Editing a nanobody against a DUF6894 domain protein

The surface covered by this nanobody consisted of an acidic loop, its neighboring strands and one face of a helix. It belongs to a DUF6894 domain-containing protein from the Rhizobium/Agrobacterium group. All structures and binding effects here came from computation, not measurement.

Target sequence: MTRYFFHISQSGQTVLDHEGDEFASLDDARTNAVKAVRELVAAKIKSGLIILNEHMEVRDEADALRLIISFHEVIEGQLKR

Starting nanobody: DVQLVESGGGVVQPGGSLRLSCVASGYSISILRIGWYRQAPGKEREKVAHINFSGTEYYADSAKGRFTISRDESKNTVYLQMNSLRPEDTAAYYCRANDLRTGRVYWGQGTLVTVSS

Backbone model:
């Protein structure tokens, strides 16, 4: 089990996740992060808010960056041309 | 601002069951790390269970096998089903949420559970 932290960044501002959650693998943490971003995007859409250039940084206990999840890219993955 | 209101506490006999509810307002529970803590008289507050954004459930050892956390997004509510209750489960139970958008932590006012014959 490894603890990962899910920080939200926009325009040089970062809101830190001080708690994190334990996961059996980085793949499990990635699944959690993608789900969280989808929920955050959905909440913004429901509220009529603009999706800005936001992303989620997934870091481990050593503060090493392991994943970046772009809000825009999550939306684009759900759209067809 | 997130507000949390707990309910469902009461007095039950050993072996009984209770279901606690925590109604959240201000934000959707789907974007909160939310769960239950408890504090018995003279003891430190301890985690019982929480559910993260993907729906993954985490339980303290004392809760495993007896308690189940769940959520209902349509009612913006988190539940704690407590089965096979014992006198040592007697405590004030608190809902706690962590909002990753702001980094803030919110607590409810608590609901009392008493397990006694």
């Amino acid at each position: 089990m490894t603890r990962y932290f899910f920080h939200i960044s926009q325009s040089g501002q970062t809101v830190l996740d001080h708690e994190g959650d334990e996961f059996a693998s980085l793949d499990d943490a990635r699944t959690n992060a993608v789900k969280a971003v989808r929920e955050l995007v959905a909440a913004k859409i429901k509220s009529g808010l603009i999706i800005l250039n936001e992303h989620m940084e997934v870091r481990d206990e050593a503060d090493a960056l392991r994943l970046i999840i772009s809000f825009h890219e999550v939306i684009e993955g759900q759209l067809k041309r | 601002d997130v507000q949390l209101v707990e309910s469902g506490g009461g007095v039950v006999q050993p072996g009984g069951s209770l279901r606690l509810s925590c109604v959240a307002s201000g934000y959707s529970i789907s974007i909160l790390r939310i769960g239950w803590y408890r504090q018995a008289p003279g003891k430190e507050r301890e985690k019982v269970a929480h559910i993260n954004f993907s729906g993954t459930e985490y339980y303290a050892d004392s809760a495993k096998g007896r308690f189940t956390i769940s959520r209902d997004e349509s009612k913006n509510t988190v539940y704690l089903q407590m089965n096979s209750l014992r006198p040592e489960d007697t405590a004030a139970y608190y809902c706690r949420a962590n909002d990753l958008r702001t980094g803030r932590v919110y607590w409810g006012q608590g609901t009392l559970v008493t397990v006694s014959s």

Numbering is sequential along each chain, without an antibody scheme. Each step edited the parent sequence, meaning the best design up to that point.

The first step, R33Y in CDR1, was predicted to render the binder far less potent than the parent sequence. The arginine had formed salt bridges with target D17, E19 and D21, whereas tyrosine only touched and hydrogen-bonded to D21. Binder Y37 and K47 picked up E19, but apparently could not replace a positive charge inside that acidic cluster.

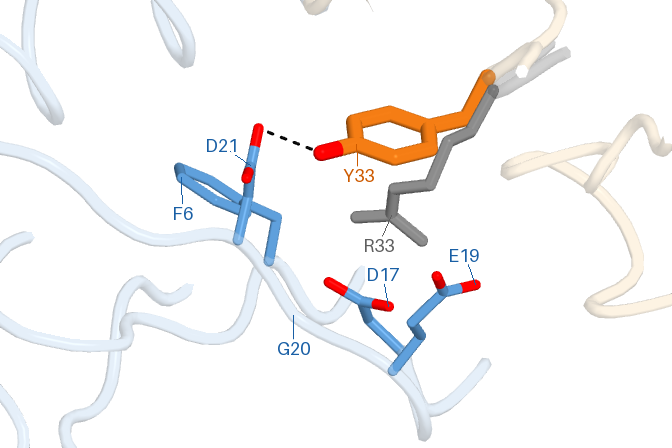
R33Y near target D17, E19 and D21, with the old side chain gray, the new one orange and target residues blue. Each close-up shows one of several predicted models, with close polar atoms joined by dashes; only those that persist from model to model count as bonds in the text.

When it came to G103R in CDR3, predicted binding stayed about where it was, and the edit was not kept. Glycine had only grazed target V15 and L16. Arginine lay against both, made a salt bridge with D17 and hydrogen-bonded to the F6 backbone, while binder L100 left D17 for hydrophobic neighbors. The contacts did not explain why this brought no gain.

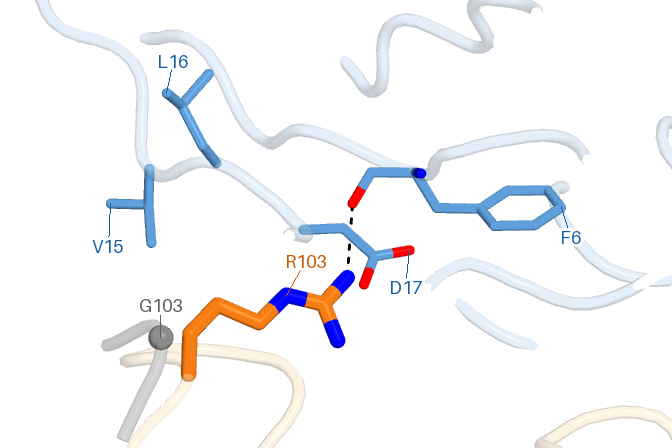
G103R with target F6, V15, L16 and D17.

Next was S30M/H50E, in CDR1 and CDR2: likely a poorer binder than the parent sequence. Methionine still touched target E39 but lost serine's hydrogen bond. Glutamate gave up histidine's hydrogen bond to target D21 and put a negative charge beside E19 and D21. Repulsion was a plausible cause, though the edits were not separated.

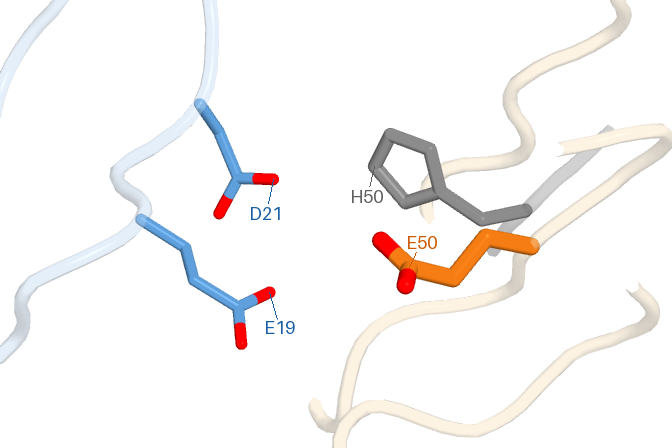
H50E with target E19 and D21.

R101E/G103S, both in CDR3, was predicted to make the binder more potent, and the pair was carried forward. Like the arginine before it, E101 rested against target L40, but it also formed a salt bridge with K44. S103 added a hydrogen bond to the target's L16 backbone. Either could have helped, since an acid suits a nearby lysine and a small hydroxyl suits exposed backbone.

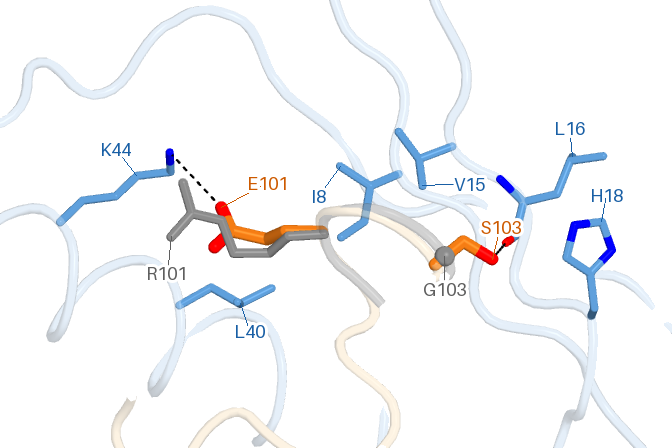
R101E/G103S with target L16, L40 and K44.

With F53M/S54N in CDR2, modelled binding got much worse. Methionine touched target A36, as phenylalanine had. Serine had held target N32 through both backbone and side-chain hydrogen bonds, and asparagine lacked the backbone one while also meeting K35. A subtly poorer fit against the helix was possible, but such modest changes did not account for the size of the drop.

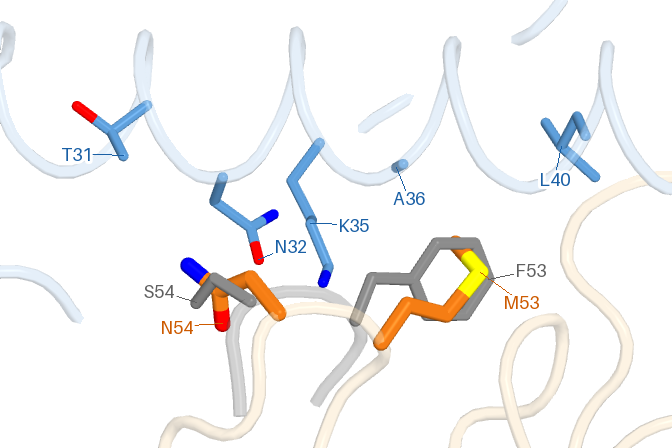
F53M/S54N with target N32, K35 and A36.

I31W/S54L, in CDR1 and CDR2, likely gave a poorer binder than the parent sequence. Tryptophan covered the same target residues as isoleucine: E39, L40 and A43. Leucine lay against T31, N32 and K35 without serine's hydrogen bonds. A greasy side chain on that polar patch may have been the cost, though tryptophan's bulk could also have contributed.

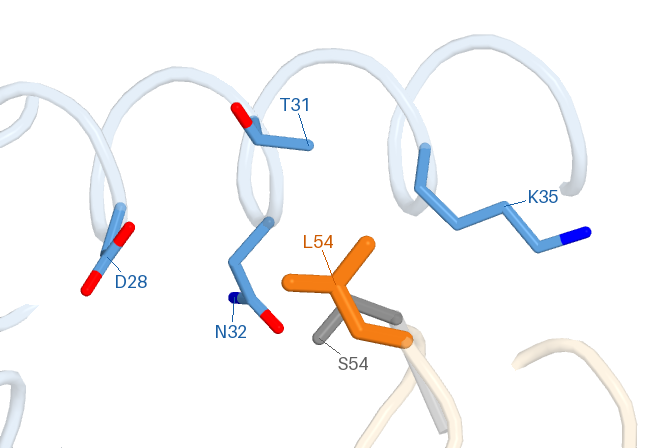
S54L with target T31, N32 and K35.

The CDR2 pair S54W/Y58K was expected to leave the binder far less potent. Tryptophan spread over target F6, D21, F23 and N32, with a hydrogen bond to the N32 backbone. Lysine traded tyrosine's D21 contact and E22 backbone hydrogen bond for a salt bridge with E22. Meanwhile, binder R33 lost its bridge to E19 and H50 its bond to D21, suggesting that the new contacts disturbed more valuable ones.

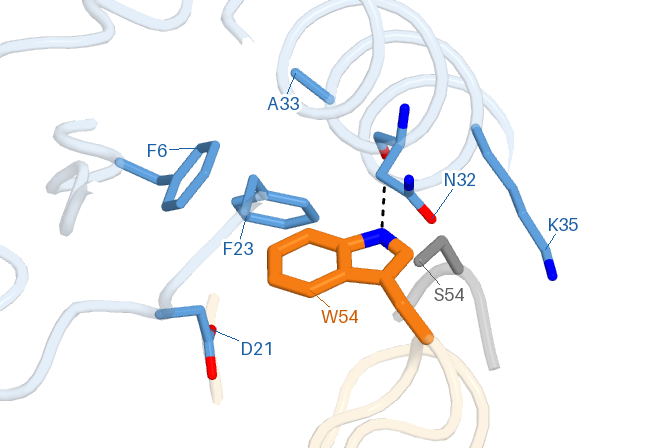
S54W with target F6, D21, F23 and N32.

As for R33K/N98D, in CDR1 and CDR3, predicted binding fell sharply. Lysine bridged only to target E19 and bonded to the G20 backbone, without the spread of arginine's forked tip. Aspartate placed a like charge beside E19, where asparagine had been a neutral neighbor, and binder R96 lost its bridge to that residue. Both edits plausibly worsened the match to the acidic loop.

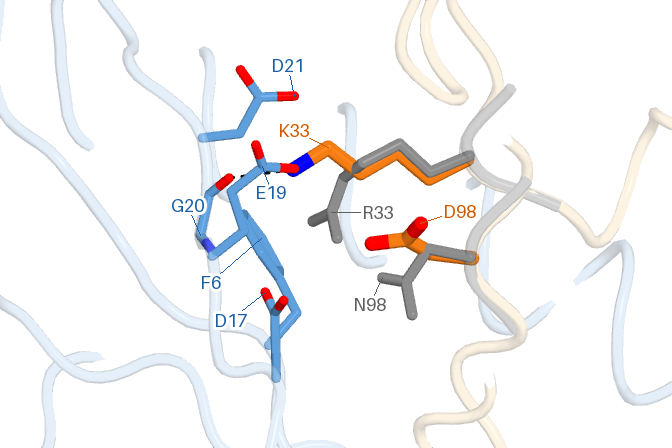
R33K/N98D with target D17, E19, G20 and D21.

Then came I31F/F53R, in CDR1 and CDR2: likely a far poorer binder than the parent sequence. F31 kept isoleucine's contacts with target E39, L40 and A43. R53 only skimmed D21, N32 and A36, where the old ring had sat against A36, and binder H50 and S54 each lost hydrogen bonding. A long charged chain may have fitted that spot badly, but it was not tested alone.

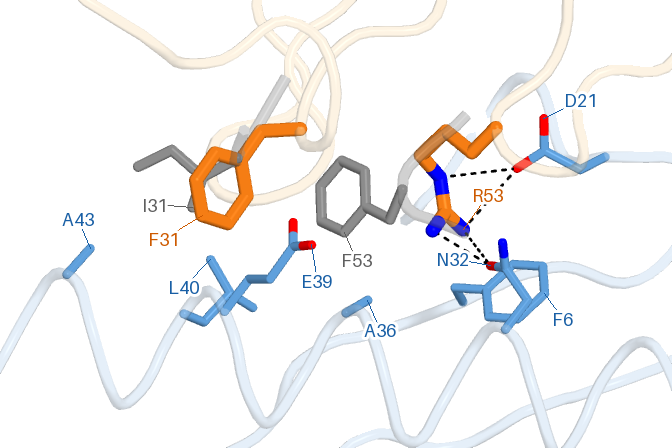
I31F/F53R with target N32, A36, E39, L40 and A43.

I31P in CDR1 was predicted to leave the binder about equally potent, and was not kept. Proline met the same target residues, E39, L40 and A43, so a compact nonpolar side chain seemed sufficient. Binder S54 lost its backbone hydrogen bond to target N32 while T56 gained a bond there, suggesting some flexibility in how N32 was held.

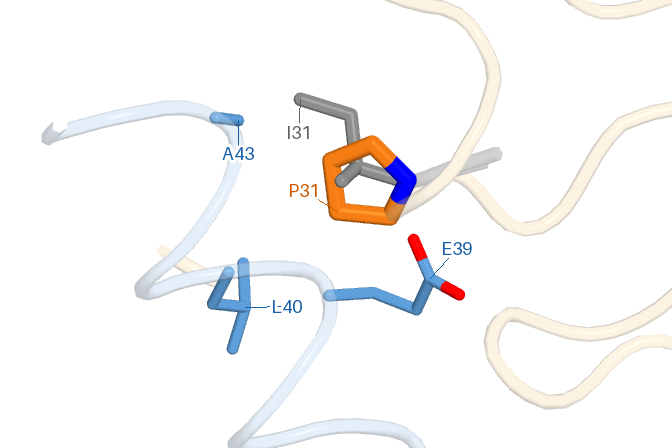
I31P with target E39, L40 and A43.

For Y58L/E101K, in CDR2 and CDR3, computed binding got worse. Leucine kept the contact with target D21 but had no hydroxyl for the E22 backbone. Lysine left target L40 and K44 and only brushed I8 and V15. Reversing the charge removed the salt bridge, which may have cost something alongside the missing tyrosine.

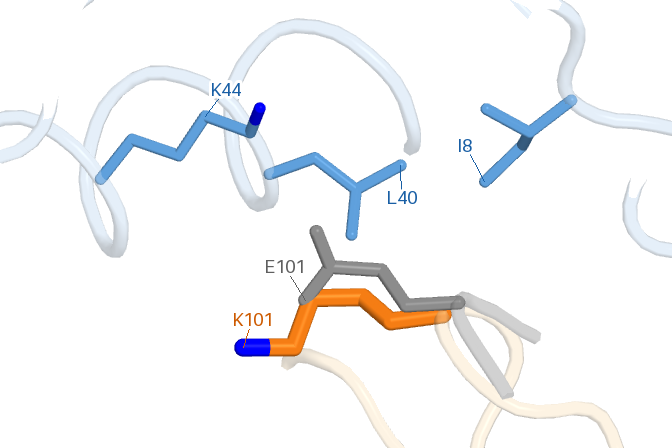
E101K with target I8, L40 and K44.

L100G in CDR3 was likely a far poorer binder than the parent sequence. Leucine had rested against target D17, and with glycine no reliable bound arrangement emerged. There were thus no new contacts to interpret, although removing the side chain could have both emptied part of the interface and loosened the loop.

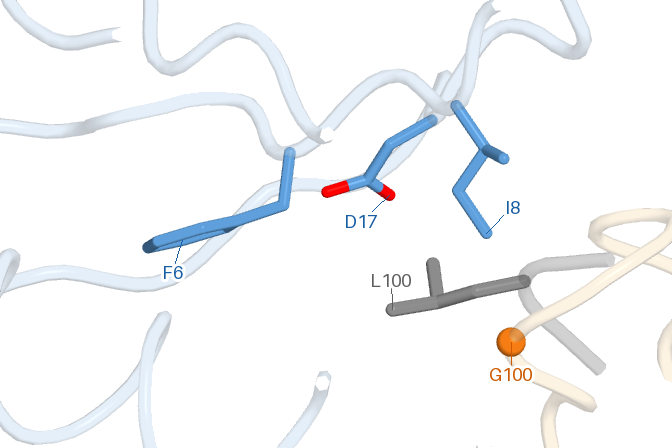
L100G with target F6, I8 and D17.

I31L/Y58T, in CDR1 and CDR2, was modelled as making the binder less potent. Leucine retained target E39 and L40 but missed A43, and threonine made no lasting contact where tyrosine had reached D21 and E22. Binder R33 also lost its E19 bridge and H50 its D21 bond, hinting at a wider disturbance along the acidic stretch.

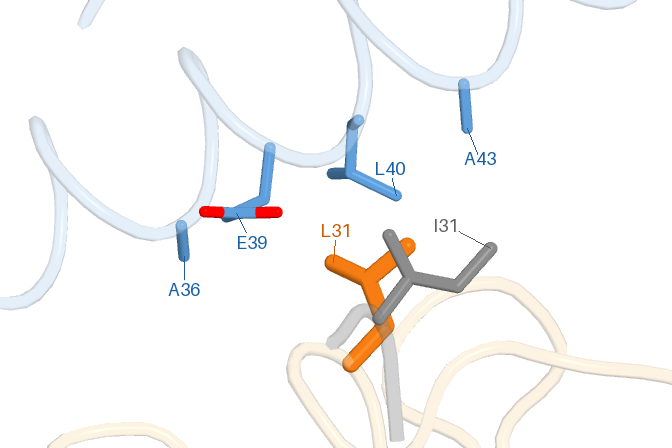
I31L with target E39, L40 and A43.

When it came to S30E in CDR1, predicted binding hardly moved, and the parent sequence stayed. Glutamate replaced the hydrogen bond to target E39 with a close approach between like charges. That tolerance suggested a forgiving position, and made H50E the likelier cause of the earlier S30M/H50E result.

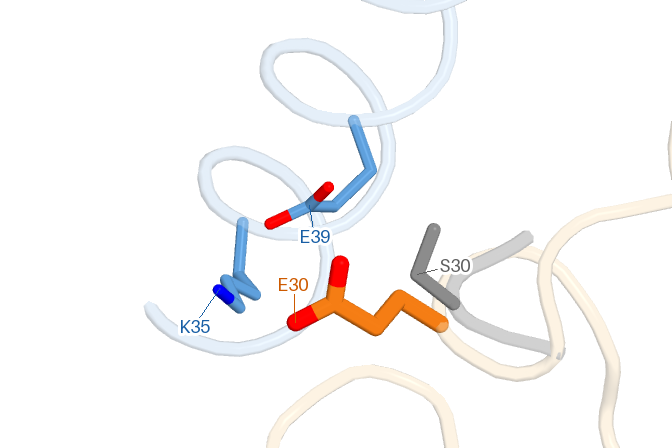
S30E with target K35 and E39.

Y58G in CDR2: likely a much poorer binder than the parent sequence. Glycine lost the contacts with target D21 and E22. Binder residues 52 to 54 found new neighbors, but the R33 bridge to E19 and the H50 bond to D21 disappeared again. With the edit made alone, this suggested that the tyrosine helped hold the surrounding interface in place.

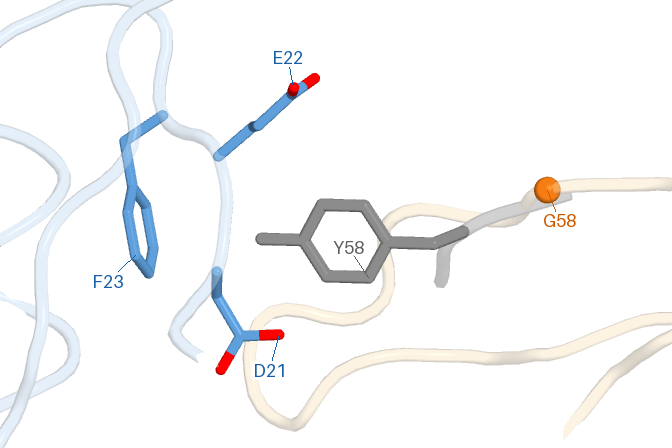
Y58G with target D21, E22 and F23.

N98Y in CDR3 was predicted to render the binder more potent, and it joined the parent sequence. Asparagine had simply touched target E19. Tyrosine lay along D17 and E19 and hydrogen-bonded to the backbone of L16 and H18. Its ring and hydroxyl probably suited the loop by covering more of it without adding negative charge.

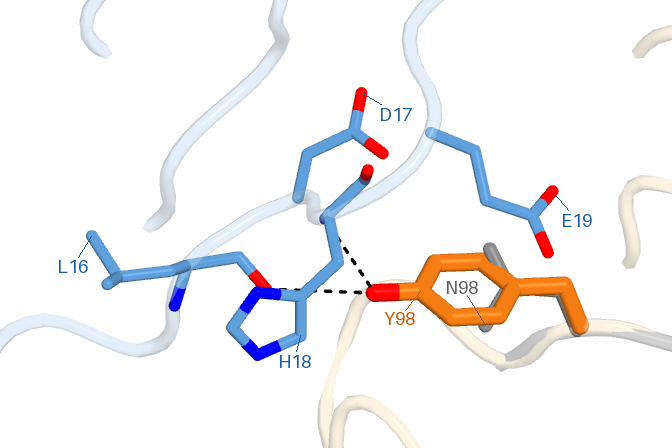
N98Y with target L16, D17, H18 and E19.

With F53H/R96Y, in CDR2 and CDR3, predicted binding got better, and both edits were kept. Histidine preserved a ring against target A36 and added contact with K35 and a backbone hydrogen bond to N32. Tyrosine exchanged arginine's salt bridge with target E19 for a hydrogen bond and close contact, while binder N52 moved its hydrogen bond from N32 to D21. Neither edit could be credited alone, but E19 apparently did not need a charged partner at position 96.

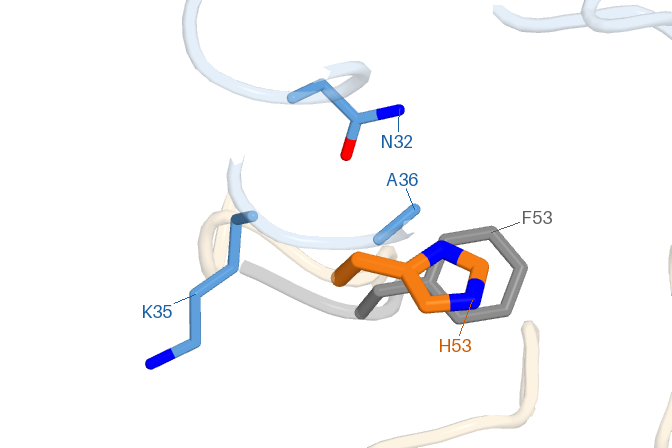
F53H with target N32, K35 and A36.

R33A in CDR1 likely made a far poorer binder than the parent sequence. Alanine could not supply the salt bridges to target D17, E19 and D21, and the complex had no dependable predicted arrangement. Together with the tyrosine and lysine variants, this pointed to arginine as an anchor.

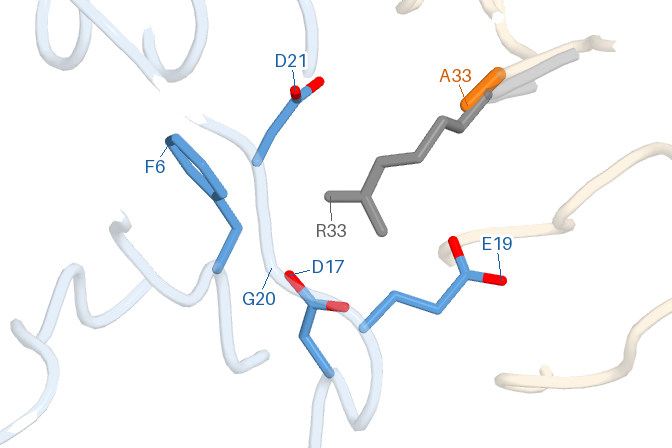
R33A laid onto the earlier design's pose, with target D17, E19 and D21.

E101I in CDR3 was expected to render the binder far less potent than the parent sequence. Isoleucine still touched target L40 and removed a like charge near E54, but it lost the salt bridge with K44. That charge pairing therefore seemed to outweigh the nearby repulsion.

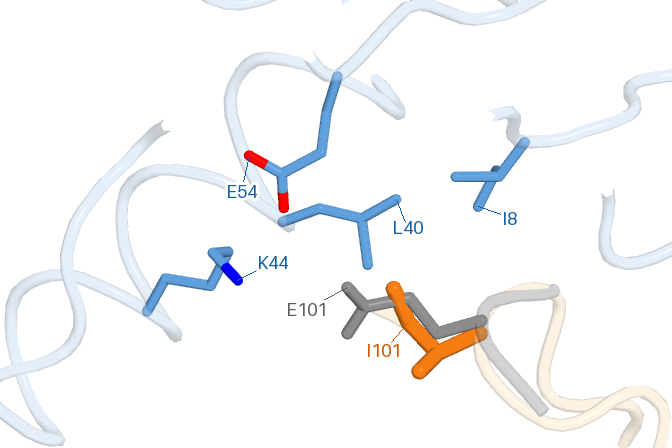
E101I with target L40, K44 and E54.

The best design overall carried F53H/R96Y/N98Y/R101E/G103S. It was predicted to bind far better than the starting nanobody, with a confidently modelled interface.

Final nanobody: DVQLVESGGGVVQPGGSLRLSCVASGYSISILRIGWYRQAPGKEREKVAHINHSGTEYYADSAKGRFTISRDESKNTVYLQMNSLRPEDTAAYYCYAYDLETSRVYWGQGTLVTVSS

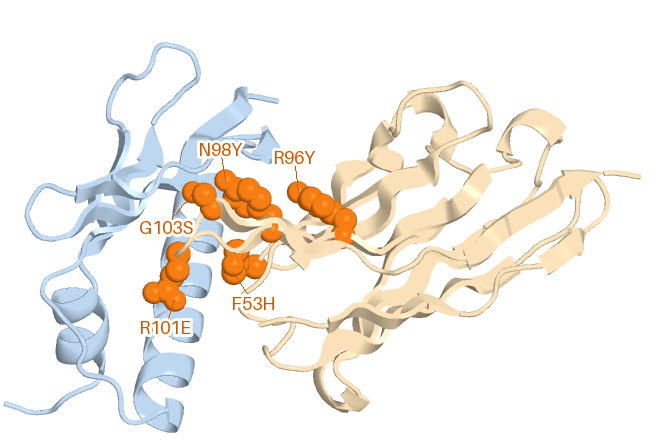
The final complex, with the target pale blue, the binder pale orange and side chains that differ from the start as orange spheres.

For this target, the predictions favored arginine at binder position 33 facing D17, E19 and D21, supported by H50 and by neutral tyrosines at 96 and 98. Along the target helix, they favored a small polar S54 at N32, a ring such as H53 at A36, a compact nonpolar residue at 31 and glutamate at 101 for K44. Serine at 103 suited the target's L16 backbone, and position 30 had some latitude. They argued against acids at binder positions 50 and 98, bulk at 54, a long charged chain at 53, and stripping away L100 or Y58, even though Y58 was not among the final design's direct contacts. Several of these preferences came from paired edits, so the firmest were those for R33, Y58, Y98, L100 and E101.